Mutating a minibinder against an MqsR family toxin

The target was a type II toxin-antitoxin system MqsR family toxin from Companilactobacillus.

Target sequence: MANPNDIKKVIEAIKKKRFFWKLSHRSKNYQTLSILGLGEEAIFNIIYNDLSWRDYSSGPLLDDHIPPIPGNIWIFGLTISNQKCYLKFQDKPSGIIMWISIHKQEYPLYLPYK

Starting binder sequence: QFEFLFENYNASEEDKKKVAKQIYKMAKDLYPALLSSEEIKKNLSKAFKSAKGITNYEEYLKILLSAIENLVEKARDEQ

Computed backbone of the complex, before any changes:
Amino acid sequence: MANPNDIKKVIEAIKKKRFFWKLSHRSKNYQTLSILGLGEEAIFNIIYNDLSWRDYSSGPLLDDHIPPIPGNIWIFGLTISNQKCYLKFQDKPSGIIMWISIHKQEYPLYLPYK
Amino acid sequence: QFEFLFENYNASEEDKKKVAKQIYKMAKDLYPALLSSEEIKKNLSKAFKSAKGITNYEEYLKILLSAIENLVEKARDEQ
Repeated sequence: MANPNDIKKVIEAIKKKRFFWKLSHRSKNYQTLSILGLGEEAIFNIIYNDLSWRDYSSGPLLDDHIPPIPGNIWIFGLTISNQKCYLKFQDKPSGIIMWISIHKQEYPLYLPYK
Repeated sequence: QFEFLFENYNASEEDKKKVAKQIYKMAKDLYPALLSSEEIKKNLSKAFKSAKGITNYEEYLKILLSAIENLVEKARDEQ
């Protein structure tokens, strides 16, 4: 469970790296973009403008693969275009922010600071 | 080993050295078990075919890092 200051720091850090945000090439992510009627840049602009520390759900987490892919994973819940969304990114050591998941919440997401 | 990246890239020698350092760090230190050097070469060549005329270091770096991270994600999904 991250404290509010750590969450604020990670949000600030990834926003400074906005140019290096990349959407993972997963079909569920592109299906979500299509359903919401948004392009990749548009959804990233919404996240950049709207994501707040109170949207935090969990992290830092290790990647769940074997062996784990390097980089802290963070999970947030954010409403985008009137849809409650599940957001997951990995802060890659390369400097890339890899948005692994951007899709609708399939079940309620716990947001400890809301 | 990655000199082919610079054949059509109009950049200073300083920027080329920075790019080369990033490639070696990722291939050797971060992802040695997930990527072959030949697979990296092939993927980078594809990515930079559409990047002719890029002179900005950060744009070039983003193309490079994105191409490598795509290979990491592909290898991850194939396990």

All structures and binding outcomes described here were predicted by computer, and none came from an experiment.

Step 1. The mutation p.Glu69Leu replaced a glutamate in binder helix 4 that formed a salt bridge with target Lys92, hydrogen-bonded to Ser94 and lay against Ile96. It was predicted to weaken binding greatly and was dropped. The variant could not be placed reliably on the target. Leucine can make neither polar interaction, which probably explained the loss.

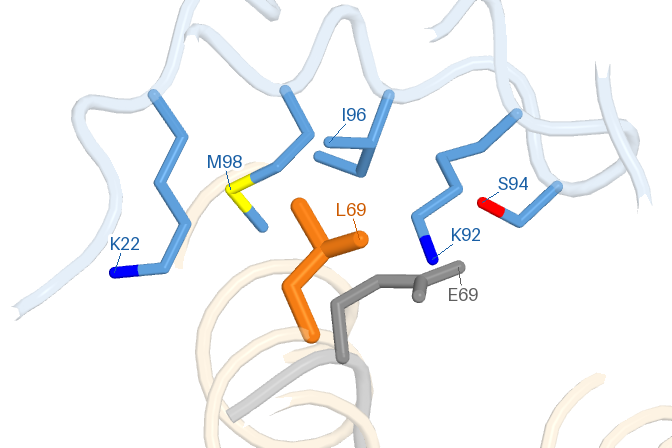
Binder p.Glu69Leu is overlaid on the earlier pose near target Lys92, Ser94 and Ile96, with the old side chain gray, the new one orange and target residues blue. In every panel, a dashed line is a polar contact in that particular model; the text follows the consensus of the predictions, so the two can differ.

Step 2. In p.Glu58Leu/p.Leu65Tyr/p.Glu69Trp, three helix 4 residues changed. Binder Glu58 had touched target Phe19, Leu65 had rested on target Ser94 and Ile96, and Glu69 had paired with target Lys92. The set was predicted to destabilize the complex severely, so the starting design stayed. No trustworthy binding geometry emerged. Losing the glutamate may have been enough, although two bulky rings could also have crowded the interface.

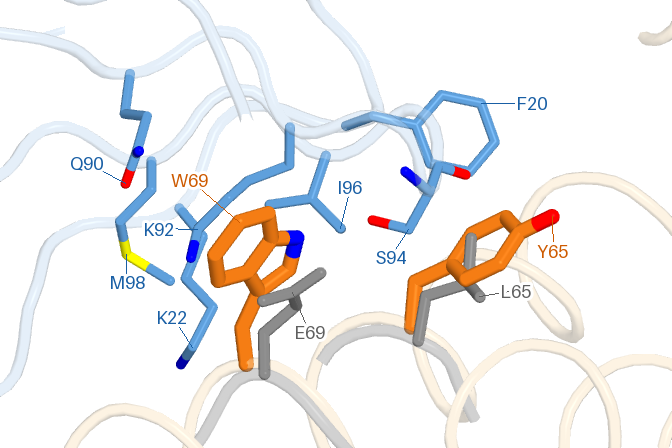
Binder p.Leu65Tyr/p.Glu69Trp is overlaid on the earlier pose beside target Lys92, Ser94 and Ile96.

Step 3. Next, p.Tyr31His/p.Leu65Asn/p.Glu69Tyr altered a binder loop tyrosine that lay on target Pro70, along with the two helix 4 residues covering target Ile96. Predicted binding was sharply diminished, and the mutations were discarded. The binder's placement was uncertain. The missing salt bridge was again a plausible cause, but its effect could not be separated from the other changes.

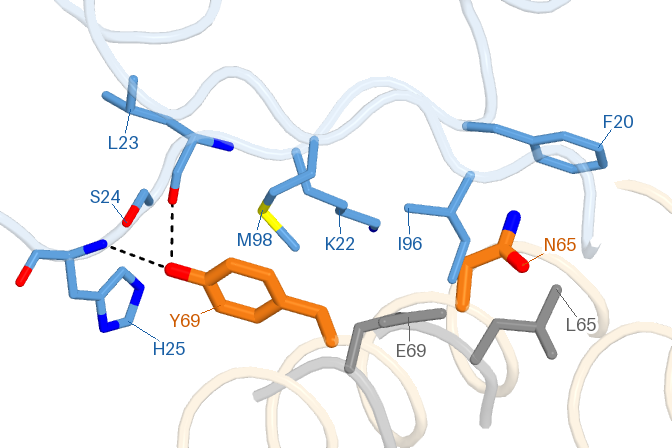
Binder p.Leu65Asn/p.Glu69Tyr is shown with target Phe20, Lys22, Ile96 and Met98.

Step 4. The combination p.Tyr31Phe/p.Lys62Leu/p.Leu65Glu revisited the binder's contacts with target Pro70 and Ile96. It also replaced binder Lys62, which lay along target Phe19 and Phe20 and hydrogen-bonded to the Phe19 backbone. It was predicted to weaken binding substantially and was not kept. No dependable pose was found, even with binder Glu69 intact. Leucine's side chain cannot donate the lysine's hydrogen bond, and a carboxylate beside target Ile96 may have been costly to bury.

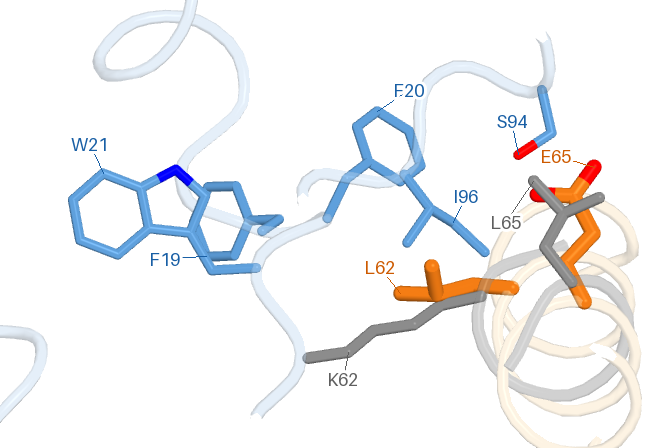
Binder p.Lys62Leu/p.Leu65Glu appears with target Phe19, Phe20, Ser94 and Ile96.

Step 5. The mutation p.Glu58Arg reversed the charge of the helix 4 residue resting on target Phe19. It was predicted to strengthen binding greatly, and the variant became the best design so far. Arg58 still lay against Phe19, and an aromatic ring may have suited its positive guanidinium group better than a carboxylate. Elsewhere, binder Ala33, Leu34 and Arg76 gained contacts with target Pro67, Ile69 and Ile100, respectively. Binder Glu73 lost a salt bridge to target Lys92, and Arg76 lost its packing against target His65. Some of the benefit may therefore have come from a wider resettling of the interface.

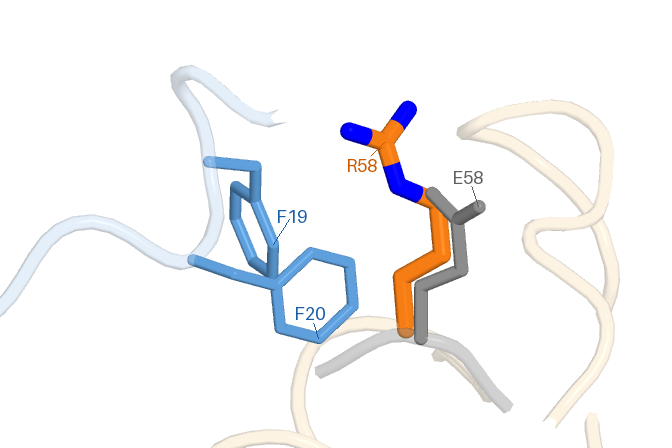
Binder p.Glu58Arg is shown beside target Phe19 and Phe20.

Step 6. On the Arg58 design, p.Phe2Leu/p.Ala33Asn/p.Arg58Leu changed a helix 1 residue that grazed target Ser94, the loop alanine on target Pro67 and the arginine on target Phe19. A large destabilization of the complex was predicted, and the set was rejected. The new contacts could not be assigned with confidence. Given step 5, removing the arginine was a likely contributor, though the other mutations may have added to the loss.

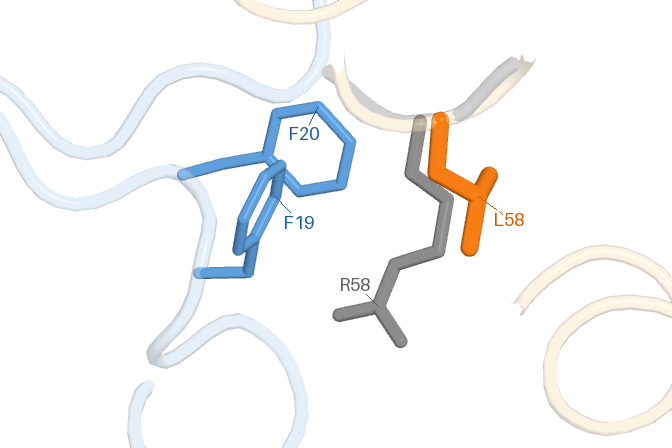
Binder p.Arg58Leu is overlaid on the earlier pose next to target Phe19 and Phe20.

Step 7. With p.Ala33Glu/p.Glu69Asp/p.Val72Ala, the loop residue on target Pro67 became acidic, the glutamate paired with target Lys92 was shortened, and a helix 4 valine on target Ile69 was trimmed. These mutations were predicted to diminish binding markedly and were set aside. Binder Glu33 still touched Pro67. Asp69 kept the hydrogen bond to target Ser94 but lost the Lys92 salt bridge and the Ile96 contact, while Ala72 scarcely reached target Ile69. Binder Glu73 regained its bridge to Lys92, but Arg76 let go of target Gln90 and Ile100. Side-chain reach thus seemed to matter as well as charge, although no single mutation was isolated.

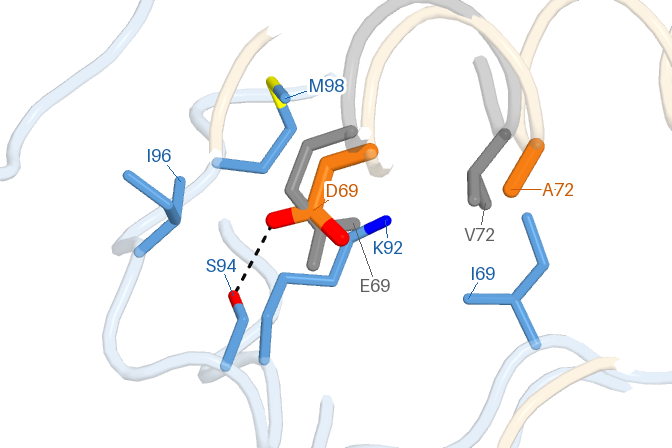
Binder p.Glu69Asp/p.Val72Ala appears with target Ile69, Lys92, Ser94 and Ile96.

Step 8. The mutation p.Ala75Ile enlarged a helix 4 residue that only brushed target His65. Predicted binding was essentially unchanged, and alanine was retained. Isoleucine made no lasting contact with the target, so its extra nonpolar surface apparently had nothing to cover.

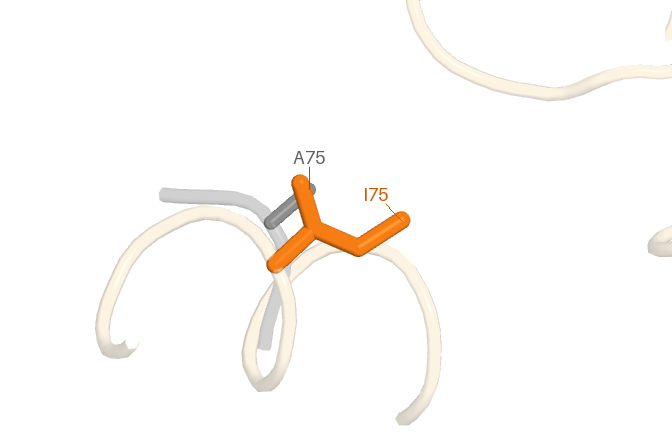
Binder p.Ala75Ile is shown with no target residue near enough to draw.

Step 9. In p.Tyr9Arg/p.Asn10Asp/p.Asp29Lys, charges changed at two binder loop positions and one in helix 2, none of which steadily touched the target. The complex was predicted to be about as stable as before, and the set was not adopted. The new side chains also found no partners, which probably explained the indifference.

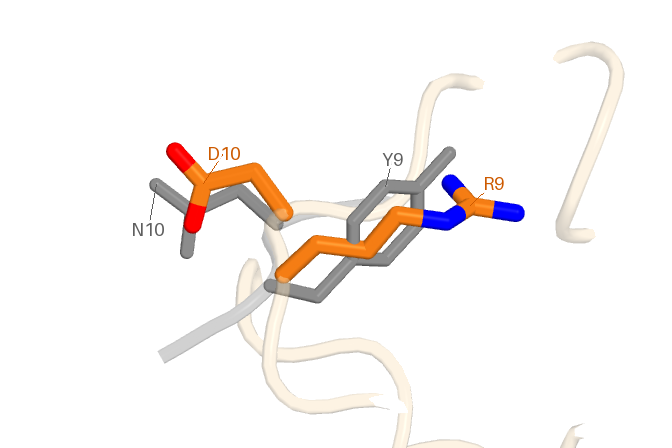
Binder p.Tyr9Arg/p.Asn10Asp is shown with no target residue in drawing range.

Step 10. The set p.Arg58Leu/p.Arg76Ile/p.Gln79Glu changed the arginine on target Phe19 and two residues near the binder's C terminus. Binder Arg76 had bridged to target Asp63, hydrogen-bonded to Gln90 and touched Ile69 and Ile100, while sitting near the target's positive Arg26 and Lys92. Binder Gln79 had hydrogen-bonded to target His65 and the Ile66 backbone. The set was predicted to weaken binding severely and was dropped. No reliable arrangement emerged. As in step 6, losing Arg58 was a suspect, possibly compounded by the loss of polar contacts at the C terminus.

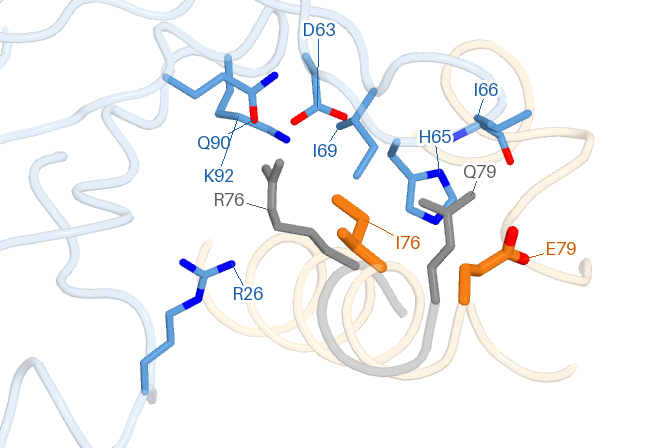
Binder p.Arg76Ile/p.Gln79Glu is overlaid on the earlier pose near target Asp63, His65, Ile66 and Gln90.

Step 11. The mutations p.Gln1Met/p.Asn70Ser/p.Glu73Asn came next. Binder Gln1 had skimmed target Pro93, and Asn70 had lightly touched target Lys22 and His25. Binder Glu73 had hydrogen-bonded to target Ser24 and lain against Met98. The combination was predicted to destabilize the complex greatly and was discarded. The pose was too uncertain to interpret. Glu73 had the firmest contacts of the three, so its replacement by a shorter, neutral residue was a plausible but unproven cause.

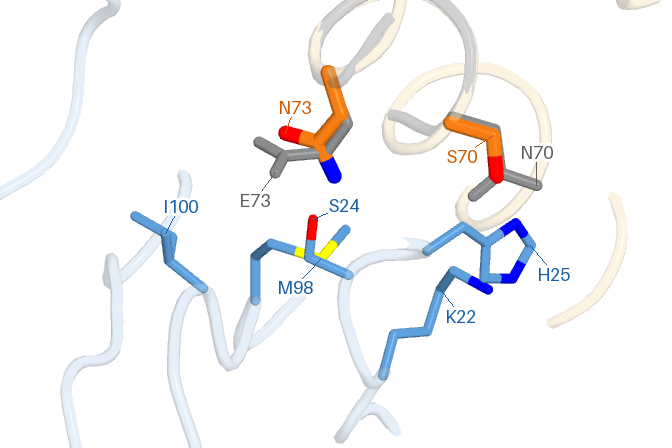
Binder p.Asn70Ser/p.Glu73Asn is overlaid on the earlier pose beside target Lys22, Ser24, His25 and Met98.

Step 12. In p.Phe2Tyr/p.Arg76Tyr/p.Asp77Asn, the ring near target Ser94 gained a hydroxyl, and the binder residues forming salt bridges with target Asp63 and Arg26 became neutral. Predicted binding hardly moved, and the best design so far stood. Binder Tyr2 remained marginal and Asn77 had no steady partner, but Tyr76 hydrogen-bonded to target His65 and lay against it and Ile69. Binder Lys62 and Asn70 gained hydrogen bonds to the target's Trp21 backbone and Lys22, respectively. These gains, with less repulsion at position 76, may have offset the lost bridges.

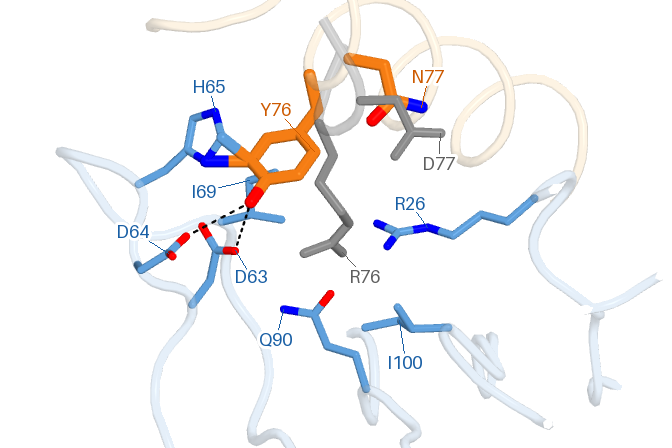
Binder p.Arg76Tyr/p.Asp77Asn appears with target Arg26, Asp63, His65 and Ile69.

Step 13. The combination p.Leu34Phe/p.Asn70Asp/p.Arg76Thr altered the loop leucine on target Ile69, the asparagine near target Lys22 and His25, and the arginine paired with target Asp63. It was predicted to boost binding, and all three mutations joined Arg58 in the best design so far. Binder Phe34 spanned target Pro67 and Ile69. Asp70 formed a salt bridge with target Lys22 and a hydrogen bond with His25. Thr76 touched target His65 and Ile69 and made a backbone hydrogen bond with His65. Binder Lys62 also reached the target's Trp21 backbone, while binder Asp77 lost its bridge to target Arg26. Broader packing and a better match to the target's positive charges could both have helped, but the credit belonged to the set.

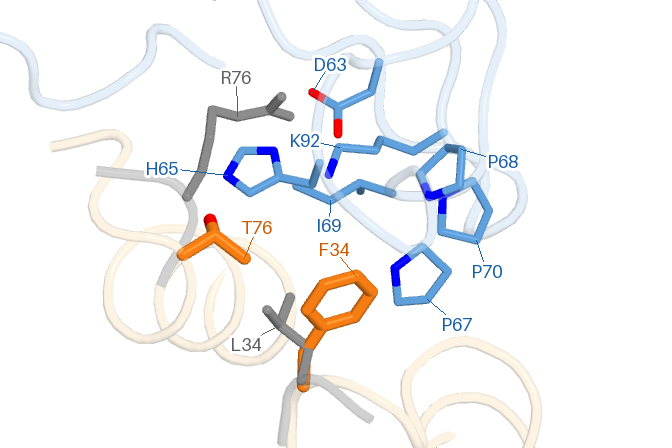
Binder p.Leu34Phe/p.Arg76Thr is shown with target Asp63, His65, Pro67 and Ile69.

Step 14. On that design, p.Phe34Met/p.Lys62His/p.Glu73Arg replaced the ring over target Pro67 and Ile69, the lysine bonded to the target backbone at Phe19 and Trp21, and the glutamate on target Ser24 and Met98. Binding was predicted to weaken sharply, and the set was rejected. The binder had no convincing placement. Histidine may have been too short for the backbone bonds, and arginine may have been repelled by target Lys92, but neither was tested alone.

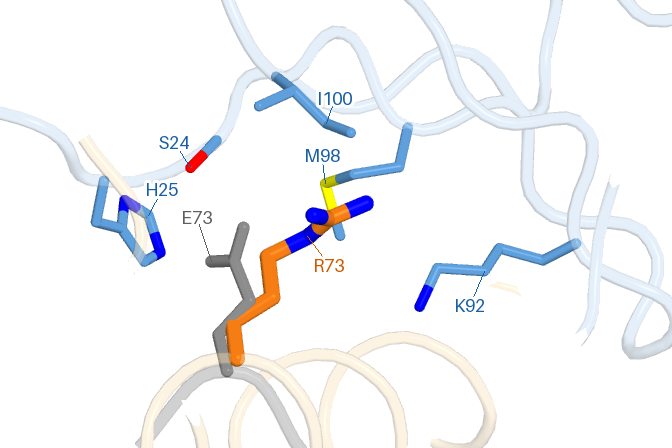
Binder p.Glu73Arg is overlaid on the earlier pose near target Ser24, Lys92 and Met98.

Step 15. The mutation p.Asp77Asn neutralized a binder loop residue that no longer had a steady target partner. It was predicted to leave binding much the same, and aspartate stayed. Asn77 likewise made no lasting contact, and binder Leu30 slipped off target Ser94. The charge at position 77 appeared dispensable in this design.

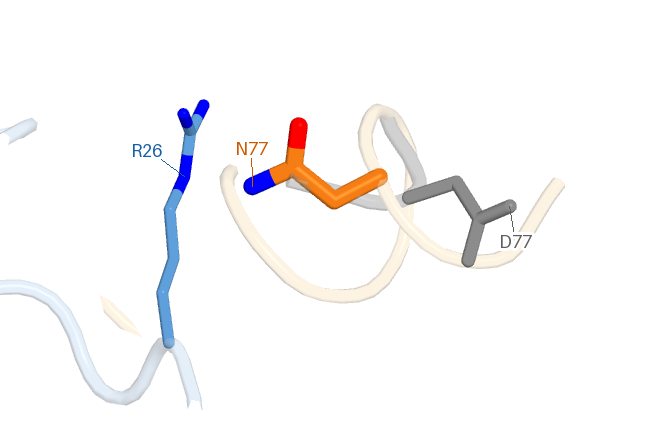
Binder p.Asp77Asn is shown near target Arg26.

Step 16. With p.Lys17Phe, an aromatic ring replaced a helix 2 lysine that had no persistent contact with the target. The mutation was predicted to destabilize the complex greatly and was not kept. No reliable pose remained, and the interface contacts did not explain why. An effect on the binder's own fold was one possibility.

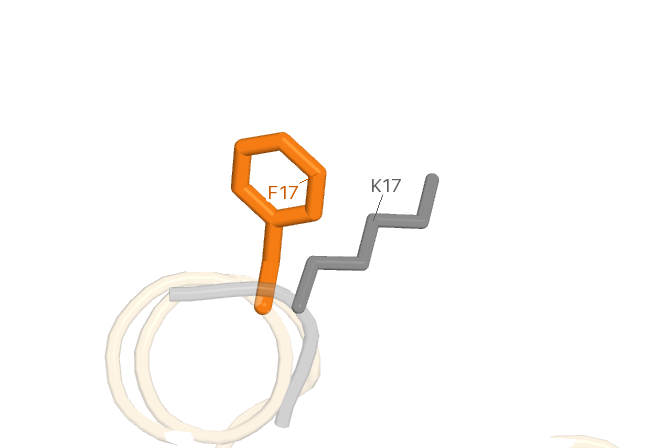
Binder p.Lys17Phe is overlaid on the earlier pose, with no target residue close enough to draw.

The best design overall came from step 13 and carried p.Leu34Phe/p.Glu58Arg/p.Asn70Asp/p.Arg76Thr. Together these mutations were predicted to strengthen binding greatly over the start, and the interface was modelled with confidence.

Final binder sequence: QFEFLFENYNASEEDKKKVAKQIYKMAKDLYPAFLSSEEIKKNLSKAFKSAKGITNYREYLKILLSAIEDLVEKATDEQ

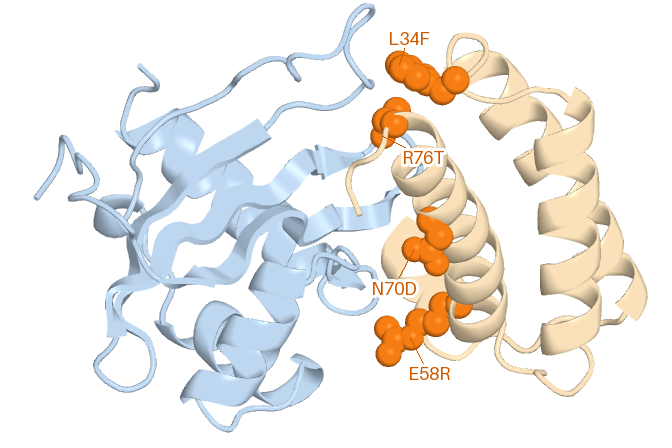
The whole final complex is shown with the target pale blue, the binder pale orange and the side chains that differ from the start as orange spheres.

The predictions favored an interface carried by binder helix 4. At one end, Arg58 and Lys62 laid long, positive side chains against target Phe19, with the lysine also bonding to the target backbone and Leu61 covering target Phe20. Arg58 was the only gain traced to a single mutation. In the middle, they favored nonpolar Leu65 on target Ile96 and a full-length Glu69 reaching target Lys92 and Ser94. Acidic binder Asp70 and Glu73 met target Lys22 and Ser24, respectively. The target loop from His65 to Pro70 suited uncharged packing from binder Tyr31, Ala33, Phe34, Val72 and Thr76.

The predictions disfavored leucine at binder position 69 and, despite the lack of a target contact there, phenylalanine at 17. Every combination that replaced binder Lys62, Leu65, Glu69 or Glu73, or put leucine at 58, also fared much worse, although individual blame remained uncertain. Changes at binder positions 9, 10, 29, 75 and 77 offered no predicted gain.